A nanobody against a Pumilibacter ribosomal protein

The surface this nanobody covers is made of one side of a helix, the neighbouring strands and loops, and the tail of the chain. It belongs to an L7Ae/L30e/S12e/Gadd45 family ribosomal protein from Pumilibacter. Every structure and outcome here is a model's prediction, plausible but untested by experiment.

Target sequence: MRRDKAETLIGFAVKAAKTVFGADTLERAKTRYYVIIVCKTASGNTLKKITEIAAQKKTPVIVAENELQYTVGRKNCKVIAITDRQMSEAIMDNLGENYHLINSEVM

Starting nanobody: EVQLVESGGGLVQAGESLRLSCAASGSLEYLLIMGWYRQPPGKQREGVAAIWSTGSTKYAESVKGRFAISKANAKNTVYLQMNSLRPEDTAVYYCKVEGITGGYWGQGTQVTVSS

Predicted starting complex, target first:
């Protein structure tokens, strides 16, 4: 497979329906999410909203250099959140060069 | 372009206090986390304290109750108040700021605690 291992794992989360798409939906979501993945190319308003959402819940953020739409099969997708803890951990542990994790390392 | 300037380190005796400052120059868009890390002599770097843009904090267990992280939003500055210092707190202390569009490290400031 030509895709990054993280991209394969994100695809698995999509197929398992363990995802929330889009910044507005994340803002309203009642489901727990464990990591937010945002394209670097998202609009300024989207980046601002994701920053606020992540800070409120101390949610890790993955910044994707690549467009997510091909990984998730969803046109113009710039933001996805993963709602499964174990899948989120697997994604964060397997990031390639095009994905940058922002998370606290305070233990 | 963002540069971080750390200050406040030095040599102190056990039981004394120091206050570290980390001032960011330049524009920090989409800032999410600011924090302090330390590298003790001969050991790997470890996280000490973090503060999110909302003001929420987190501390390493070894420093809880002794250290306090704070920020001045208008100045893009993060502070670390270090009280009741112990010899094991001796390390180079680094600040780090992370936003969605970039992360930056300071150059480090030495803190040495003698018994």
């Amino acid at each position: 497979m030509r895709r990054d291992k993280a991209e394969t794992l994100i695809g698995f989360a999509v197929k398992a329906a363990k995802t929330v798409f889009g910044a507005d939906t994340l803002e309203r979501a009642k489901t727990r999410y464990y990591v937010i993945i945002v394209c670097k190319t998202a609009s300024g308003n989207t980046l601002k909203k994701i920053t606020e959402i992540a800070a409120q819940k101390k949610t890790p953020v993955i910044v994707a250099e690549n467009e997510l739409q091909y990984t998730v099969g969803r046109k113009n997708c710039k933001v996805i959140a993963i709602t499964d803890r174990q899948m989120s951990e697997a994604i964060m542990d397997n990031l390639g060069e095009n994905y940058h994790l922002i998370n606290s390392e305070v233990m | 372009e963002v540069q971080l300037v750390e200050s406040g380190g030095g040599l102190v005796q056990a039981g004394e206090s120091l206050r570290l400052s980390c001032a960011a120059s330049g524009s920090l868009e989409y800032l999410l986390i600011m924090g302090w890390y330390r590298q003790p002599p001969g050991k790997q770097r470890e996280g000490v304290a973090a503060i999110w843009s909302t003001g929420s904090t987190k501390y390493a267990e070894s420093v809880k109750g002794r250290f306090a992280i704070s920020k001045a939003n208008a100045k893009n500055t993060v502070y670390l108040q270090m009280n009741s210092l112990r010899p094991e707190d001796t390390a180079v202390y680094y600040c780090k700021v992370e936003g969605i569009t970039g992360g930056y490290w300071g150059q480090g400031t030495q803190v040495t605690v003698s018994s």

Residues are numbered sequentially along each chain, not by an antibody scheme, and all edits are to the binder. At the start, its Y30, L32 and I100 lie against the target's helix and strands, W52 and T54 sit by the helix's end, and I33, Y37 and K58 reach the tail. This design is our first lead.

1. Does the K58E variant bind less well than the current lead? No, it is predicted to bind better. The binder's CDR2 lysine touched target V106 and hydrogen-bonded to its backbone. Glutamate instead forms a salt bridge with the target's own K58 and a hydrogen bond to its S104. Replacing like charges with opposite ones probably outweighs the contacts lost at binder W52 and T57. We carry K58E forward.

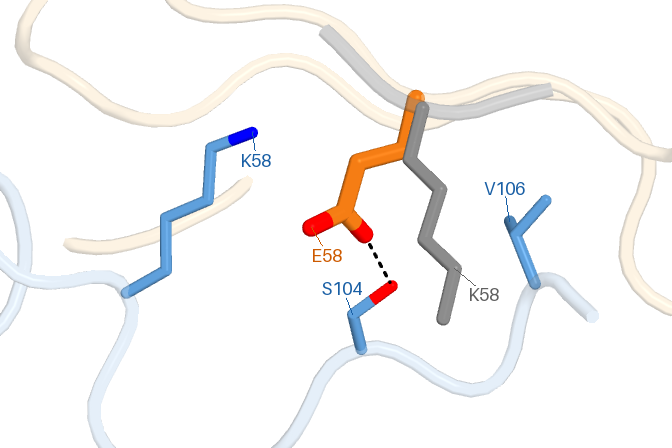
K58E beside target K58, S104 and V106, with the old side chain gray, the new one orange and target residues blue. In every panel, a dashed line is a polar contact in that particular model; the text goes by what most predictions agree on, which may be fewer bonds.

2. How would binding shift if the binder took on L32F+W52Y+E58S? It would likely weaken greatly, and the model finds no dependable pose. In the lead, L32 nestles among target T51, A54, A55, V61 and I102, where phenylalanine may be too bulky. Tyrosine also offers less surface than tryptophan, and serine cannot keep the salt bridge. Any of these could be responsible.

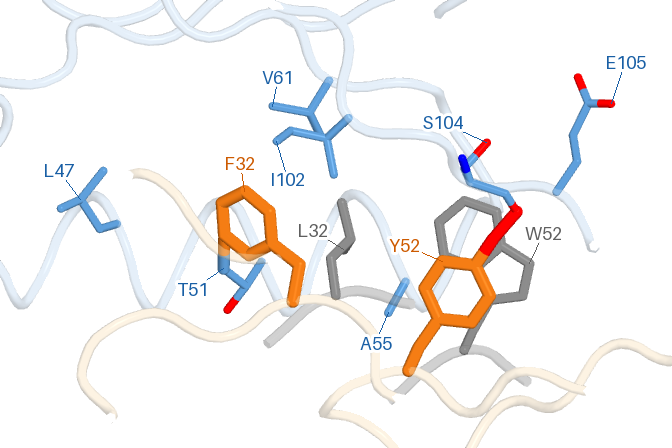
W52Y and L32F with target T51, A55, V61, I102 and S104.

3. What does T54N+I100L+G103T do to binding? It enhances predicted binding, and all three edits enter the lead. N54, like threonine, hydrogen-bonds to the backbone of target A55. In CDR3, L100 keeps target T51 and V63 but trades V38 and I50 for L47, while binder position 103 makes no lasting contact either way. Binder Y37 gains a hydrogen bond to the backbone of target S104. The fit may improve, but no single edit can claim the credit.

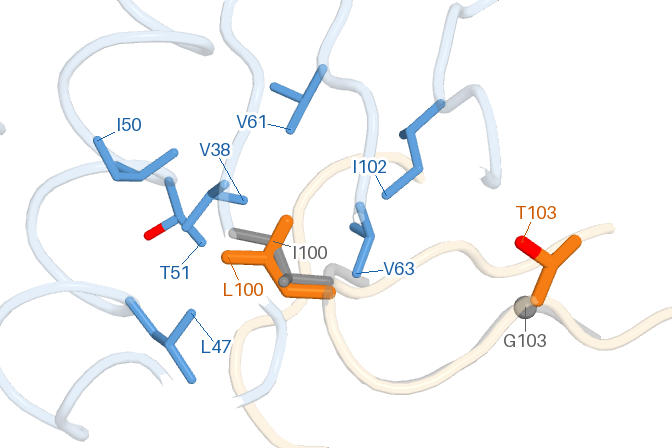
I100L and G103T with target V38, L47, I50, T51 and V63.

4. Does the Y30V+I33F+K96N variant gain or lose affinity? It is predicted to lose a great deal, with no reliable placement on the target. The ring of binder Y30 covered target G44, L47 and K48, a span valine probably cannot match. Phenylalanine may crowd the target's I102 to S104 stretch, and N96 lacks the charge that paired with target E105.

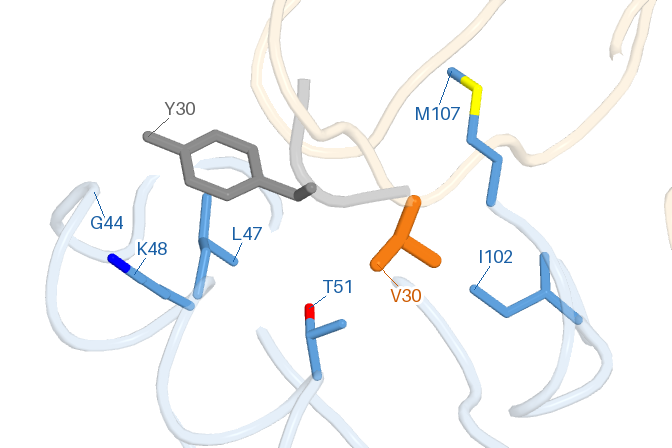
Y30V with target G44, L47 and K48.

5. If we swap in Y30N+W52Y+S53W+E98W, does the binder hold on any differently? Yes, its modelled hold is far weaker, and its position becomes uncertain. Two aromatics that lay against the target, Y30 and W52, shrink. Meanwhile tryptophans replace a serine that grazed target T51 and A55 and a glutamate resting on target I102. Lost packing and new crowding are both plausible.

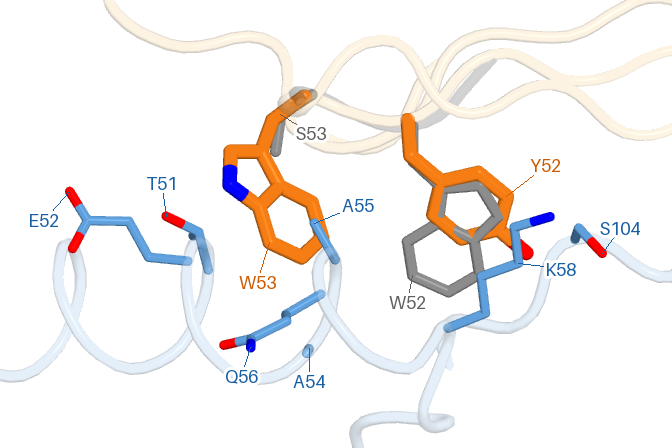
W52Y and S53W, laid onto the earlier design's pose, with target T51, A54, A55 and K58.

6. Does L31I+L32P+S53G+S56Q bind less well than the current lead? Yes, the prediction is plainly weaker. Proline at 32 keeps target T51 and A55 but lets go of A54, V61 and I102, and binder I33 loses contacts too. I31 and G53 remain marginal, while Q56 leans on target K58. Thinner hydrophobic packing from CDR1 seems the likeliest cause.

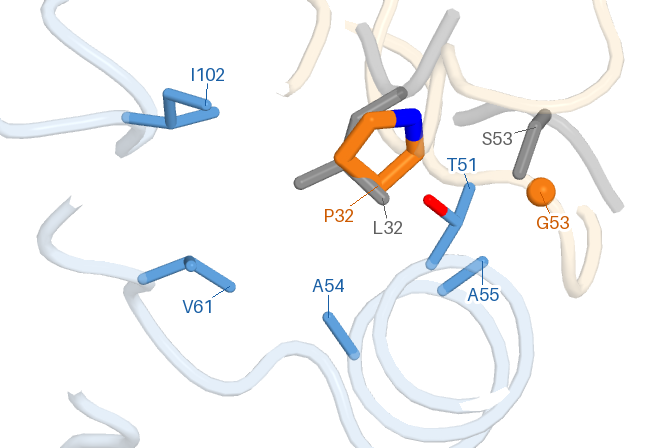
L32P and S53G with target T51, A54, A55, V61 and I102.

7. How would binding shift with G99S alone? It would probably stay about the same. Glycine and serine both just brush target I102, so this CDR3 position seems to tolerate a small side chain. Binder Y37 loses its hydrogen bond to target S104 at no evident cost. The lead keeps its glycine.

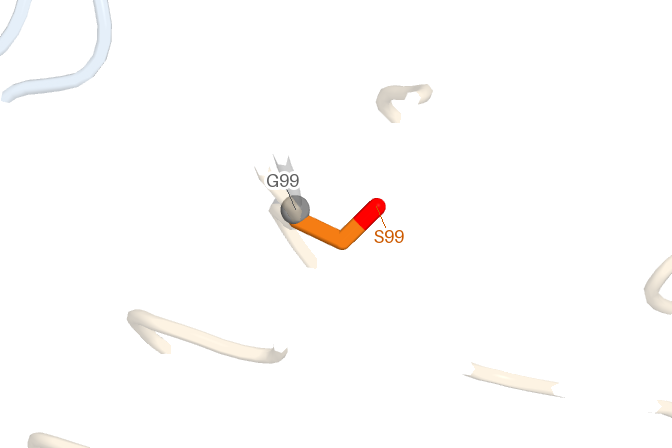
G99S, with no target residue close enough to be drawn.

8. What does L28I+I33L+S56G+E98D do to binding? It enhances binding in the model, and this variant becomes the current lead. L33 meets target I102, N103 and S104 just as isoleucine did, and D98 still rests on I102. Binder position 28 has no persistent contact, and 56 still only skims target K58. The new contact, binder A50 against target S104, hardly explains the gain.

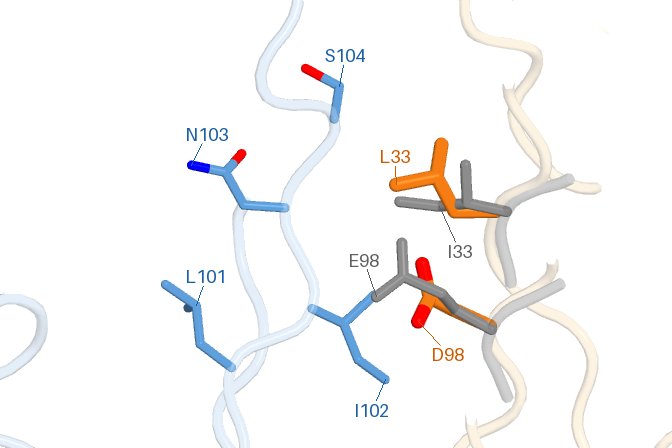
I33L and E98D with target I102, N103 and S104.

9. Does Y30D+L31Y+G56Y gain or lose affinity? It loses predicted affinity. Aspartate at 30 gives up tyrosine's coverage of target G44, L47 and K48, only grazing K48 and T51. Y31 stays peripheral, and Y56 settles against target K58 without rescuing the variant. Even near a lysine, this part of the helix seems to prefer a broad ring to a negative charge.

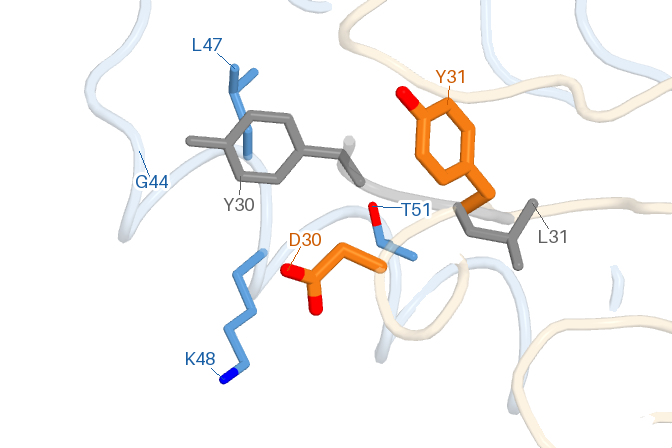
Y30D and L31Y with target G44, L47, K48 and T51.

10. With Y30F+L31I+L100D swapped in, does the binder hold on differently? Yes, it is expected to hold far less well. F30 keeps the contacts tyrosine made, and I31 is as marginal as leucine was. But where L100 sat among target L47, I50, T51 and V63, aspartate scarcely reaches L47. A charge in this greasy patch is the natural suspect.

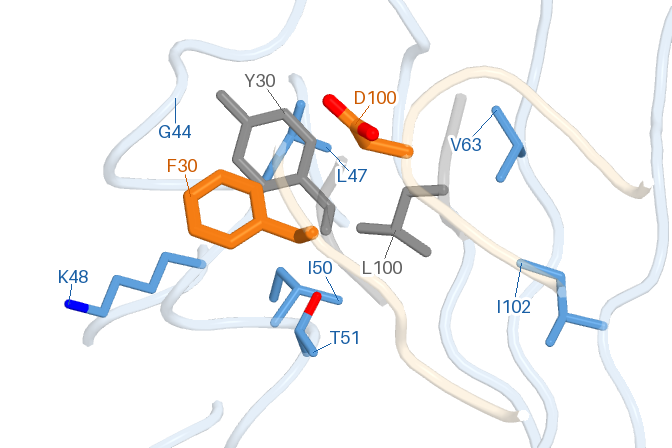
Y30F and L100D with target G44, L47, K48, I50, T51 and V63.

11. Does L32I+G99S+L100I bind less well than the current lead? No, about as well, by prediction. I32 keeps target T51, V61 and I102 while losing A54 and A55, and I100 keeps L47, T51 and V63 while losing I50. S99 again changes little. Both hydrophobic sites appear to accept leucine's isomer, but the lead stays as it is.

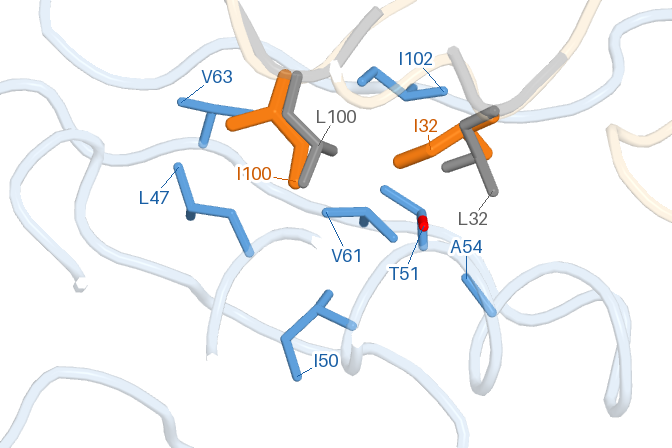
L100I and L32I with target L47, I50, T51, V61, V63 and I102.

12. How would binding shift under L33N+W52L+N54D? It would likely fall sharply, and no convincing complex emerges. Binder W52 spanned target A54, A55, K58 and T59, probably too wide an area for leucine. N33 puts a polar group by target I102. D54 also lacks the side-chain hydrogen donor that asparagine could offer the backbone of target A55.

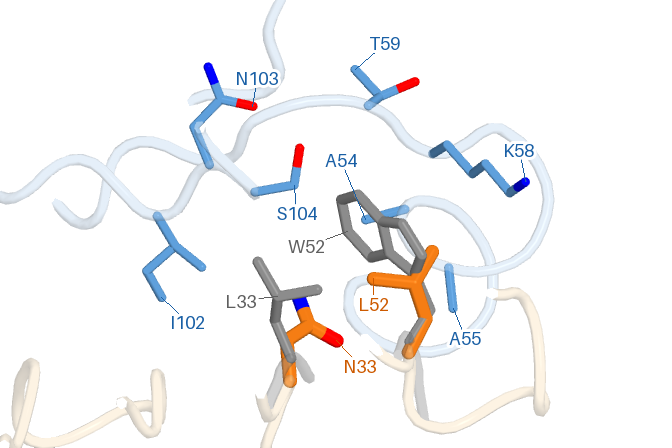
W52L and L33N, laid onto the earlier design's pose, with target A54, A55, K58, T59, I102 and N103.

13. What does W52D+E58H+L100H do to binding? It severely impairs predicted binding, leaving no trustworthy pose. The binder loses its tryptophan at the helix's end, its acid beside target K58 and S104, and its leucine in the patch around target V63. Each replacement looks poorly matched, and we cannot separate their effects.

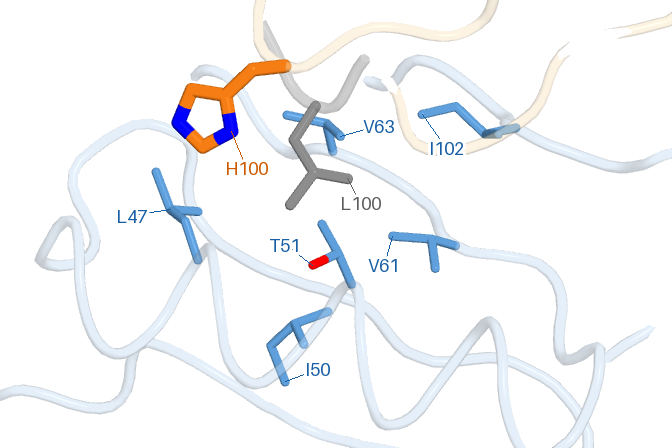
L100H, laid onto the earlier design's pose, with target L47, I50, T51 and V63.

14. Does Y30P+L32Y+N54R+E58S gain or lose affinity? The computed loss is large, and again the binder cannot be placed with confidence. Proline removes the ring covering target L47, and tyrosine may overfill leucine's niche by target V61. Adding arginine while removing glutamate also makes CDR2 more positive, which could repel target K58.

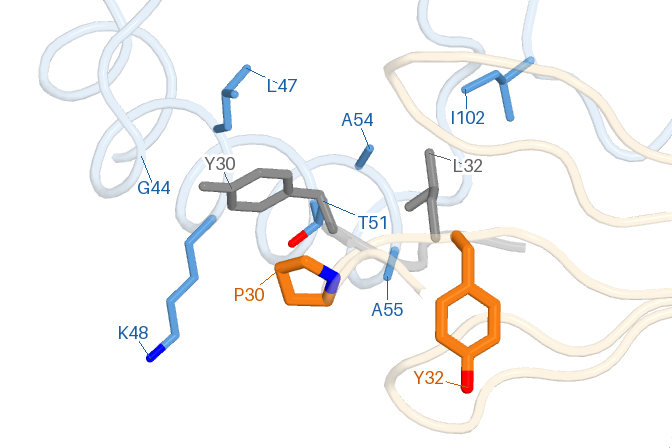
L32Y and Y30P, laid onto the earlier design's pose, with target G44, L47, K48, T51 and A55.

15. If we swap in A50I+K96N+D98S+L100A, does the hold change? Yes, it is modelled as much weaker. A100 retains only target L47, abandoning I50, T51 and V63, and S98 hardly reaches target I102. I50 in the binder adds a contact with target V106, while position 96 has no stable partner before or after. Emptying the hydrophobic patch probably costs more than the tail contacts return.

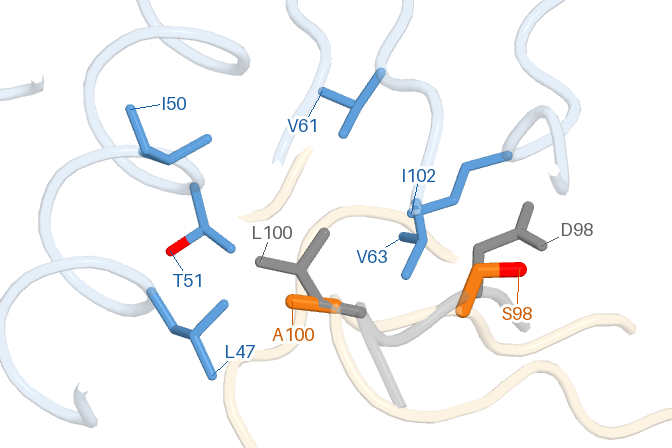
L100A and D98S with target L47, I50, T51, V63 and I102.

16. Does L31N+A50M+G56K bind less well than the current lead? No, predicted binding is about equal. M50 extends from target S104 to V106, and K56 lies against target K58 and hydrogen-bonds to the backbone of target Q56. N31 remains peripheral. These gains may be offset, since binder W52 loses target A54 and binder L100 loses target V63. The lead is unchanged.

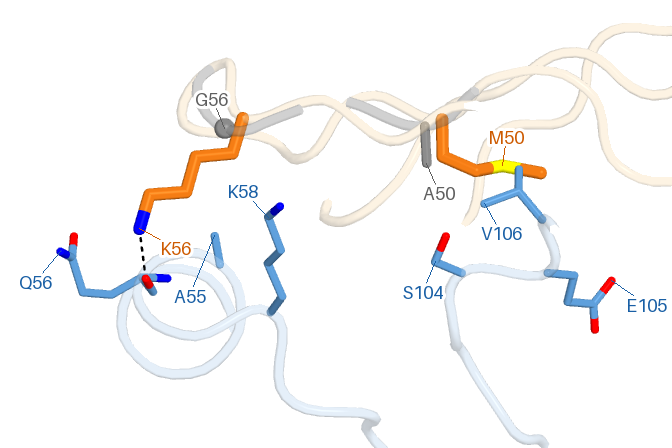
A50M and G56K with target Q56, K58, S104 and V106.

The best design overall is therefore variant 8, carrying L28I+I33L+T54N+S56G+K58E+E98D+I100L+G103T. It is predicted to bind far better than the start, with a confidently modelled interface.

Final nanobody: EVQLVESGGGLVQAGESLRLSCAASGSIEYLLLMGWYRQPPGKQREGVAAIWSNGGTEYAESVKGRFAISKANAKNTVYLQMNSLRPEDTAVYYCKVDGLTGTYWGQGTQVTVSS

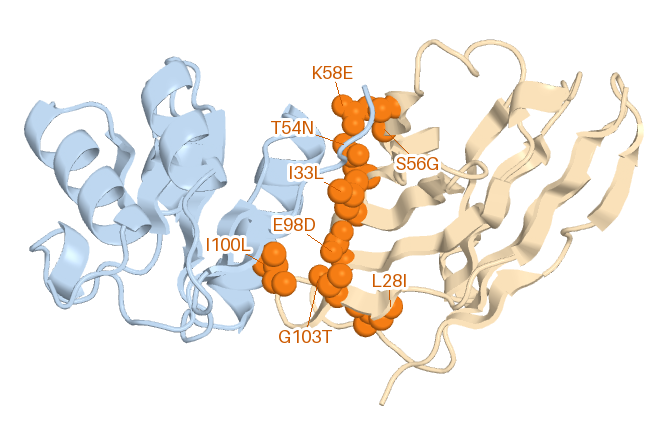
The final complex, with the target pale blue, the binder pale orange and side chains that differ from the start as orange spheres.

What, then, does this target want? Most edits came in groups, so the answer is largely inferred. The predictions favor leucine or isoleucine at binder positions 32 and 100, filling the hydrophobic surface between the target's helix and strands, and at 33, against target I102. They favor an aromatic ring at 30, over target L47 and K48, and tryptophan at 52, by the helix's end. Every variant that replaced that tryptophan lost its pose, though each carried other edits.

Around this core, they favor a hydrogen-bond donor at binder position 54, facing the backbone of target A55, and glutamate at 58, near target K58 and S104. That glutamate is the only improvement tested alone, although in the final model it touches the target lysine without a steady salt bridge. Binder positions 31, 50, 56 and 99 look more forgiving. The changes to avoid, by these predictions, are a small or polar residue at 100, proline or an aromatic at 32, the loss of the ring at 30, and anything smaller than tryptophan at 52.